A tryptophan on a loop, flanked by other aromatic residues and by arginines, was the most distinctive feature of the site on a Streptomyces GNAT family N-acetyltransferase. The binder was a nanobody, and both chains are numbered sequentially. All structures and binding effects here were computed, not measured.

Target: MTNDEVTPAAAAIVARSWQTLLGYGPDRIDPAVPRAAYSHPALRELFPAVSHGVLYLSRCIRYPWTRDIGTAFPQAAGGYRVRRQSDSTLLGVTETAEEAYRLIAAHLPEGCGPAIDGTANDL

Starting nanobody: QWQLVESGGGLVQAGGSLRLSCTASGFTFSDLMIGWYRQTAGNEREWVAFIYEGDIQYYADSVKGRFTISRDNAKNTVYLQMNSLKPEDTAVYYCAAMDFSRPLESWGQGTPVTVSS

Co-folded model of the target and the binder:
């Protein structure tokens, strides 16, 4: 007997979280940002969250989250500063969200796969 | 000053129920991810349940089907309904509001739950 409300897999939580964030209006985040991230197959398998207009991505669904995926910080003058917070590396500065997420996807950590049902301590 | 206050713990017989509450003071829960954790003496704090953005719920296997997390944003409160309680559920229960932009720095005092056999 299968119960549809039994523990969802990490993939289901990731997919539902993307569905939520892709529905946000510009008052939460510039919609170009989650759309650009979602266009990359490797990134849509990561756990997403929005905080103060910034999209974060993690390799795990439970706190503490990983910080080794690049983050695109919007700049007041336009464009994005793209940083990997785990080691404070500036990956680049870009004019568009599309460029930012190409850069982020090109600099994923070794062994990066779909977000796990775990915490940063499990990786 | 921002604070989270857990309440609703107590002594209950095995098979009984309790409803825990987590109420924010000085800030608003909406758009935050909230987790319930529990800790027994001498052990690390363990995850029990999360409520994610969009009210997506996820539970530890040990409580699945017995515990339900829910949110009432009008009351700035998250609940943990605990049914079919077992002695193994005896712990101090903590809630935490979590945000990617900064690490969780401290825990509140928690609410103790004792389940007698």
């Amino acid at each position: 007997m299968t119960n549809d409300e039994v523990t969802p897999a990490a993939a289901a939580i990731v997919a539902r979280s993307w569905q939520t964030l892709l529905g946000y209006g510009p008052d939460r985040i510039d919609p170009a940002v989650p759309r650009a991230a979602y266009s990359h197959p490797a990134l849509r398998e990561l756990f997403p969250a929005v905080s103060h207009g910034v999209l974060y991505l993690s390799r795990c669904i439970r706190y503490p989250w990983t910080r080794d995926i690049g983050t695109a910080f919007p700049q007041a003058a336009g464009g994005y500063r793209v940083r990997r917070q785990s080691d404070s590396t500036l990956l680049g500065v870009t004019e568009t969200a599309e460029e930012a997420y190409r850069l982020i996807a090109a600099h994923l950590p070794e062994g990066c796969g779909p977000a796990i049902d775990g915490t940063a301590n499990d990786l | 000053q921002w604070q989270l206050v857990e309440s609703g713990g107590g002594l209950v017989q095995a098979g009984g129920s309790l409803r825990l509450s987590c109420t924010a003071s000085g800030f608003t829960f909406s758009d935050l991810m909230i987790g319930w954790y529990r800790q027994t003496a001498g052990n690390e704090r363990e995850w029990v349940a999360f409520i994610y953005e969009g009210d997506i719920q996820y539970y530890a296997d040990s409580v699945k089907g017995r515990f339900t997390i829910s949110r009432d944003n009008a009351k700035n409160t998250v609940y943990l309904q605990m049914n079919s309680l077992k002695p193994e559920d005896t712990a101090v229960y903590y809630c935490a509001a979590m945000d990617f932009s900064r690490p969780l720095e401290s825990w509140g005092q928690g609410t103790p739950v004792t389940v007698s056999s």

That tryptophan, target Trp65, lay against binder Met33 in CDR1 and Met98 and Phe100 in CDR3. From CDR2, Tyr52 and Tyr58 covered target Ile13, while binder Asp31 paired with target Arg28. Each design added mutations to the best nanobody so far, called the reference, beginning with this one.

With Met33Trp + Ile56Asp + Met98Val, predicted affinity fell sharply. No reliable pose emerged. Both methionines had touched target Trp65, so a bulky ring and a short branched chain may have fitted poorly there, while Ile56Asp removed a nonpolar partner of target Arg16.

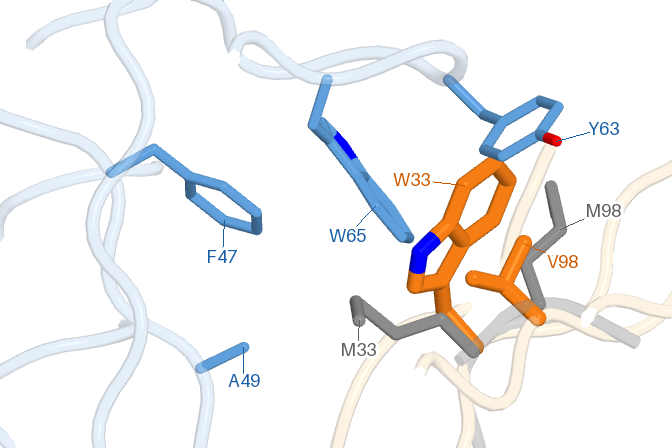
Met33Trp and Met98Val laid onto the earlier pose, with old side chains gray, new ones orange, and target Phe47, Tyr63 and Trp65 blue. Here and below, any dashes link polar atoms that lie close in one sampled model; a bond that most other predictions lack is treated as absent in the text.

Glu53Leu + Gly54Gln + Ile56Trp was worth a look because it severely impaired modelled binding. The complex could not be placed with confidence. Leucine could not keep Glu53's hydrogen bond to target Tyr24, and the other, larger side chains perhaps crowded the target helix bearing Arg16 and Thr20.

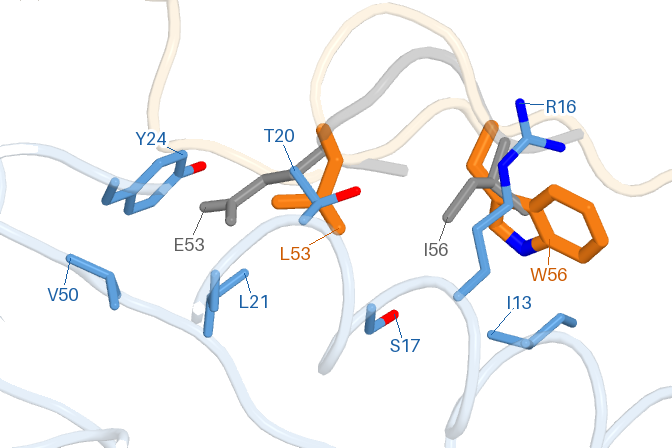
Glu53Leu and Ile56Trp with target Arg16, Thr20 and Tyr24.

Following Met98Gln + Phe100Arg + Leu104Val, the target was predicted to be bound far worse than by the reference. The pose was uncertain. Met98 and Phe100 had lain among the target's aromatic rings, where polar or charged replacements were plausibly costly to bury.

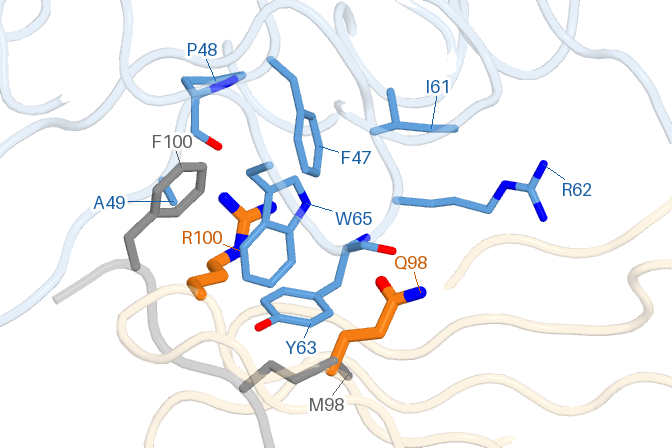
Phe100Arg and Met98Gln with target Phe47, Tyr63 and Trp65.

When the binder carried Phe100Pro + Pro103Asp, its computed affinity rose greatly, and this design became the reference. Pro100 gave up target Phe47 and Ser58, kept Ala49, Tyr56 and Trp65, and added Ser51 and a backbone hydrogen bond to Arg67. Binder Pro103 had only grazed that arginine, whereas the negative aspartate formed a salt bridge with it. Either mutation, or both, could have supplied the gain.

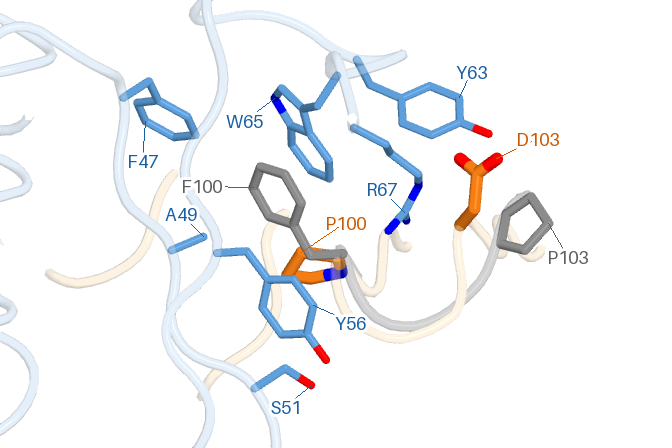
Phe100Pro and Pro103Asp with target Tyr56, Trp65 and Arg67.

Met98Phe + Pro100Leu + Asp103Ser merited attention because it left predicted binding about level, and the reference stayed. Phe98 met target Tyr63 and Trp65 as methionine had. Leu100 retained target Tyr56 and Trp65, but the hydrogen bond and salt bridge to Arg67 disappeared. The new aromatic ring may have offset those losses.

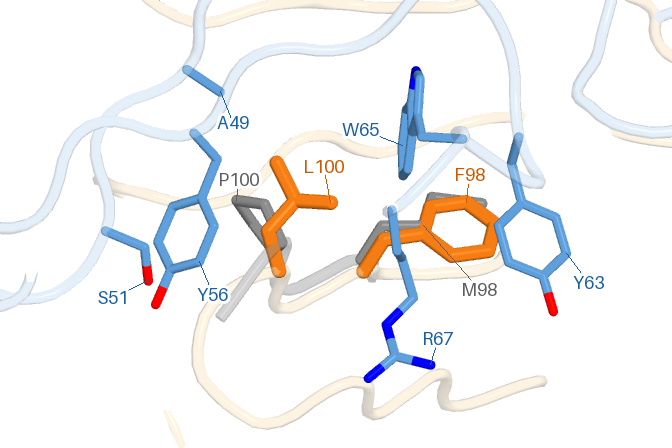
Pro100Leu and Met98Phe with target Tyr56, Tyr63 and Trp65.

After Tyr52Ile + Gly54Asn + Glu105Leu, modelled binding was much weaker than the reference's. Tyr52 had touched target Ile13, Phe47 and Ile61 and hydrogen-bonded to the Ile61 backbone; isoleucine, shorter and without a hydroxyl, kept only Phe47. Asn54 found no lasting partner, and Leu105 lost glutamate's hydrogen bond to target Tyr63.

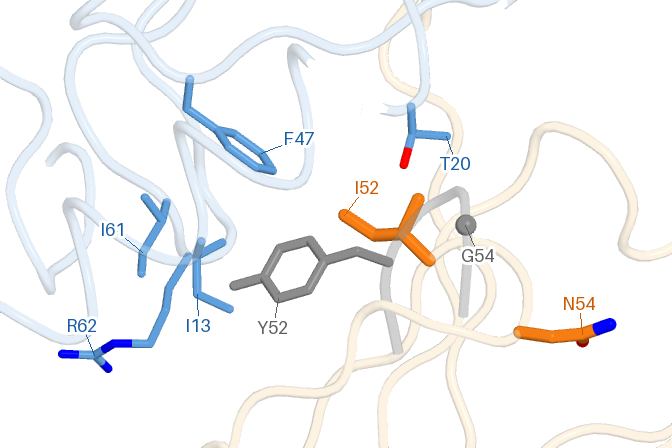
Tyr52Ile and Gly54Asn with target Ile13, Phe47 and Ile61.

With Asp31Ser + Ile56Asn + Tyr58Phe, expected affinity dropped steeply. Neutral Ser31 lost the salt bridge to target Arg28, and Asn56 merely brushed target Arg16. Phe58 still met target Ile13 but lacked the hydroxyl that had bonded to Asp117. Binder Tyr52 and Glu53 also lost their bonds to the target backbone, suggesting a wider loosening.

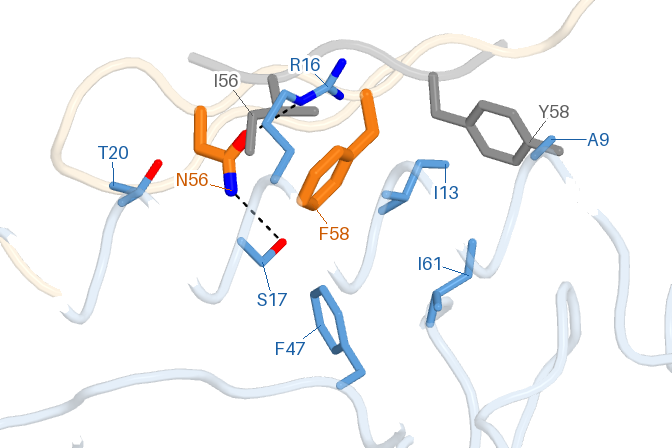
Tyr58Phe and Ile56Asn with target Ile13, Arg16 and Ile61.

Asp31Gln + Tyr52Leu + Ile56Leu was instructive because it greatly weakened predicted binding. Leu56 preserved contact with target Arg16 and added Ser17, but the Arg28 salt bridge vanished again. Leu52, like isoleucine before it, reached only target Phe47, and binder Tyr58 lost its hydrogen bond to target Asp117.

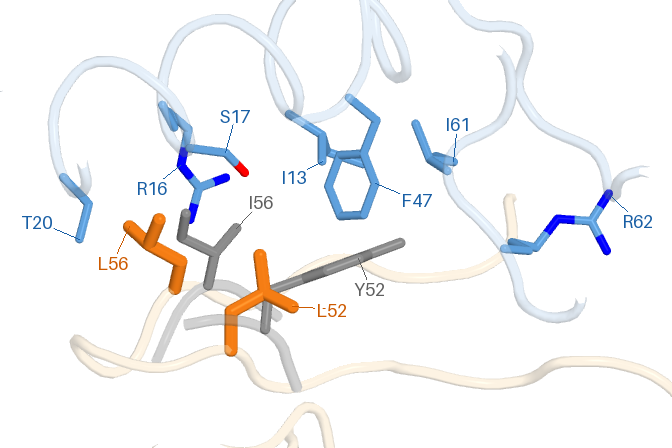
Tyr52Leu and Ile56Leu with target Arg16, Ser17 and Phe47.

Following Met33Ala + Met98Lys, computed binding fell far below the reference's. With no dependable pose, the cause could only be inferred: alanine offered little to cover target Phe47 and Trp65, and lysine brought a charge to where methionine had met target Tyr63 and Trp65.

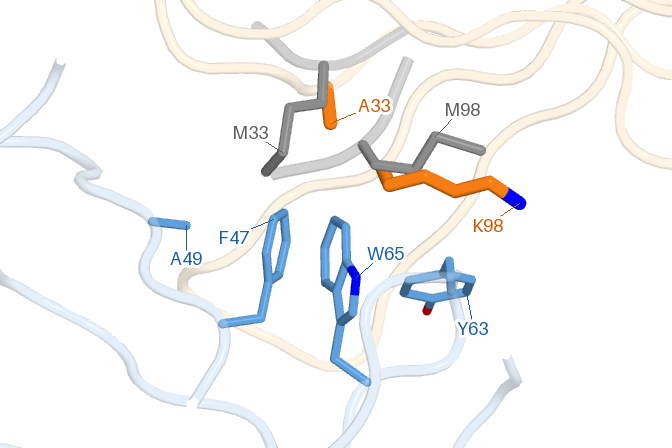
Met33Ala and Met98Lys with target Phe47, Tyr63 and Trp65.

When the binder carried Met33Thr, its predicted affinity rose, and the mutation joined the reference. Threonine released target Phe47 but stayed against Trp65, while binder Glu53 gained contact with target Ala49. The shorter side chain may have let the neighbouring loop settle closer.

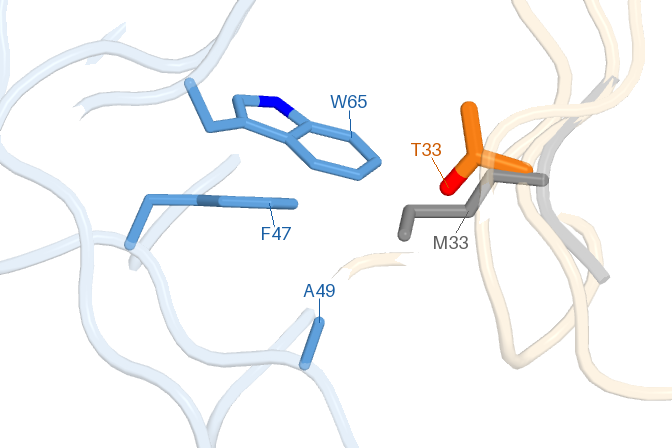
Met33Thr with target Phe47, Ala49 and Trp65.

Thr33Val + Phe50Tyr + Tyr58Ala deserved a look because it badly impaired modelled binding. Val33 kept target Trp65, and Tyr50 kept target Arg62 while adding a hydrogen bond to the Tyr63 backbone. Ala58, however, scarcely reached target Ile13, where tyrosine had spanned Ala9, Ile13, Ile61 and Asp117. The missing ring was the likeliest cause, though it was not tested alone.

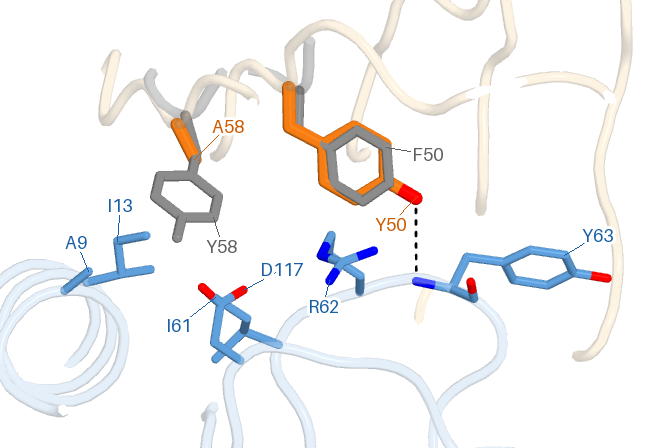
Tyr58Ala and Phe50Tyr with target Ile13, Arg62 and Asp117.

After Ile34Leu + Ser101Ala + Glu105Asp, the target was predicted to be bound better, and all three mutations entered the reference. Position 34 had no stable target contact before or after, and Ala101 touched target Tyr56 as serine had. Asp105 let go of target Tyr63, against which binder Leu104 now rested. Binder Glu53 gained target Leu21, while Pro100 lost its bond to target Arg67. These exchanges did not clearly explain the gain.

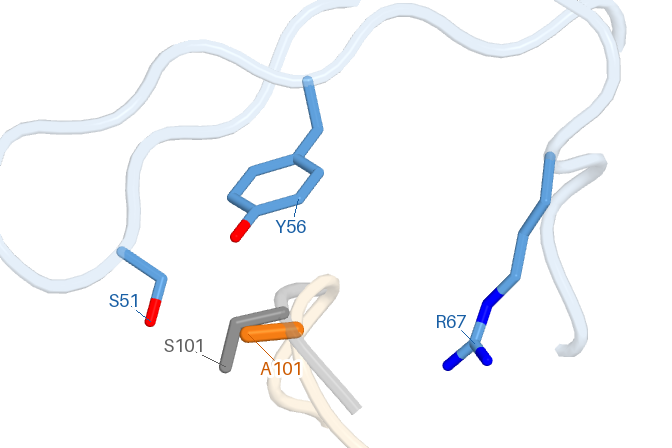
Ser101Ala with target Ser51, Tyr56 and Arg67.

With Tyr58Lys, computed affinity fell sharply. Lysine formed a salt bridge with target Asp117 and still touched Ile13, but abandoned Ala9 and Ile61. Since this mutation came alone, it suggested that a charge pair could not replace tyrosine's broad ring and hydrogen bond.

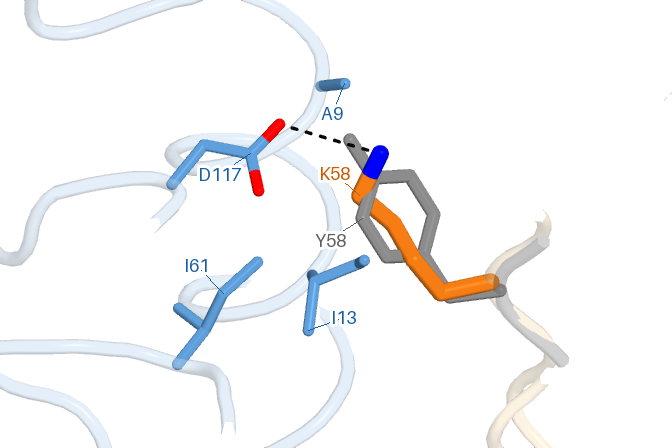
Tyr58Lys with target Ala9, Ile13, Ile61 and Asp117.

Glu53Asp + Pro100Phe was worth examining because it strongly reduced predicted binding. Asp53 kept the bond to target Tyr24 and gained a salt bridge to Arg28, but lost Leu21 and the Val50 backbone. Phe100 traded target Ser51 for Phe47, Ser58 and a backbone bond to Arg67. Such plentiful contacts left the result unexplained, although glutamate's reach or proline's rigidity may have mattered.

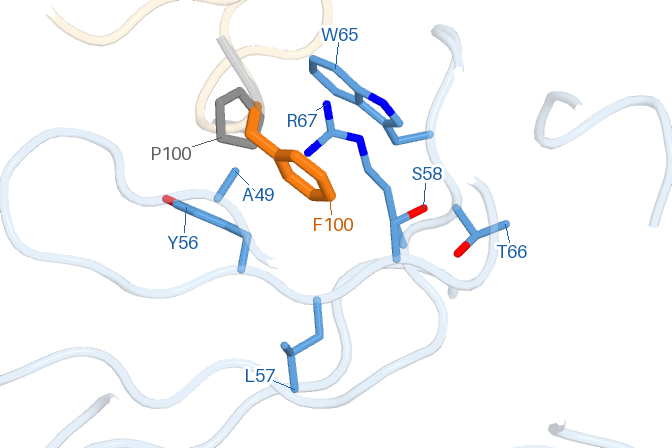
Pro100Phe with target Tyr56, Ser58, Trp65 and Arg67.

Following Thr33Val + Tyr58Trp + Asp99Leu, expected binding was far poorer than the reference's. No trustworthy pose was found. The mutations removed the hydroxyl that had bonded to target Asp117 and the carboxylate that had bonded to target Ser51, and either loss could have contributed.

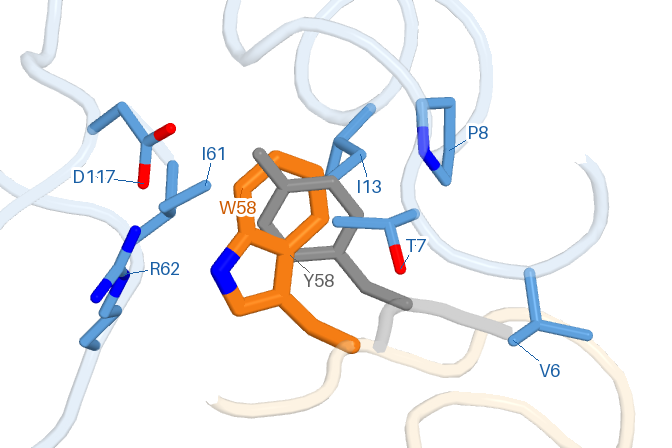
Tyr58Trp with target Ile13, Ile61 and Asp117.

When the binder carried Gly54Val, its modelled affinity fell. Glycine had hardly touched target Thr20, whereas valine pressed against both Ser17 and Thr20, and binder Glu53 lost target Leu21. The added bulk may have nudged the loop off the helix or strained a turn suited to glycine.

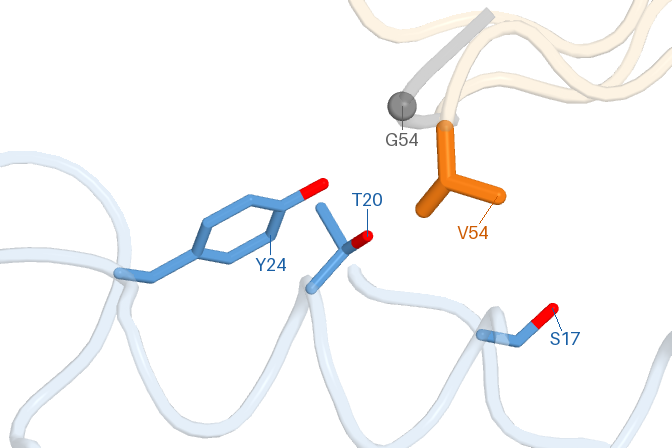
Gly54Val with target Ser17, Thr20 and Tyr24.

Gln57Ala + Pro100Tyr merited a look because it greatly impaired predicted binding. The pose remained unresolved. Gln57 had only skimmed target Ile13, so suspicion fell more on the large ring replacing proline beside target Tyr56 and Trp65, though the two effects were not separated.

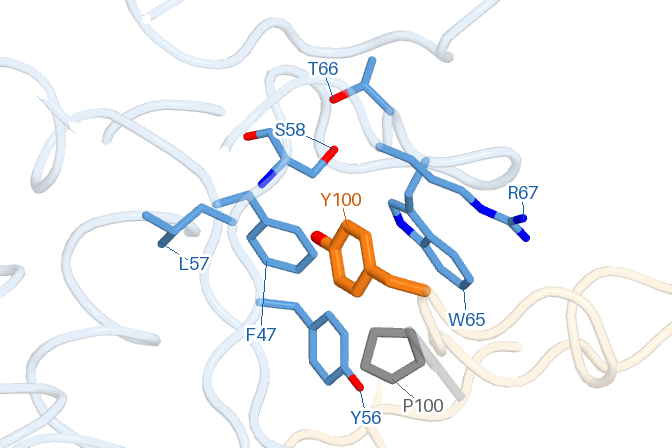
Pro100Tyr with target Phe47, Tyr56 and Trp65.

The best design overall carried Met33Thr + Ile34Leu + Phe100Pro + Ser101Ala + Pro103Asp + Glu105Asp. It was predicted to bind far better than the starting nanobody, with a confidently modelled interface.

Final nanobody: QWQLVESGGGLVQAGGSLRLSCTASGFTFSDLTLGWYRQTAGNEREWVAFIYEGDIQYYADSVKGRFTISRDNAKNTVYLQMNSLKPEDTAVYYCAAMDPARDLDSWGQGTPVTVSS

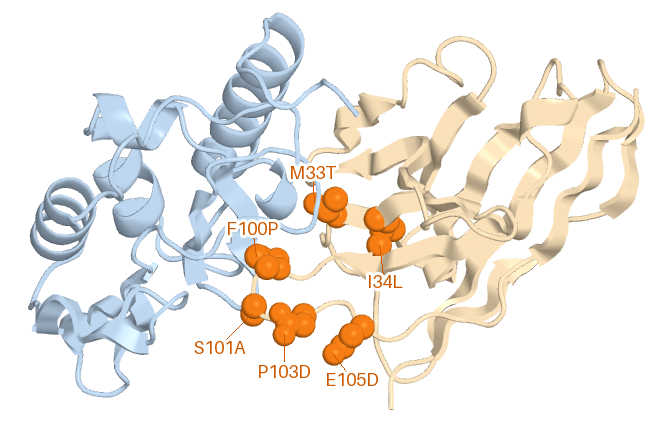
The final complex, with the target pale blue, the binder pale orange and side chains that differ from the start as orange spheres.

Around target Trp65, the predictions favored uncharged binder side chains: threonine over methionine at 33, methionine or possibly phenylalanine at 98, and compact proline at 100, accompanied by an aspartate at 103 facing target Arg67. Over target Ile13 and Ile61, they favored binder tyrosines at 52 and 58, each supplying both a ring and a hydrogen bond. The best design also kept binder Asp31, Glu53 and Asp99 paired with target Arg28, Tyr24 and Ser51, respectively, and binder Ile56 against target Arg16.

The clearest things to avoid in the binder were lysine at 58 and valine in place of glycine at 54, each of which lowered predicted affinity on its own despite making a new interaction. Combined mutations argued, less directly, against aliphatic residues at 52, polar or charged ones at 98, and arginine or large rings at 100.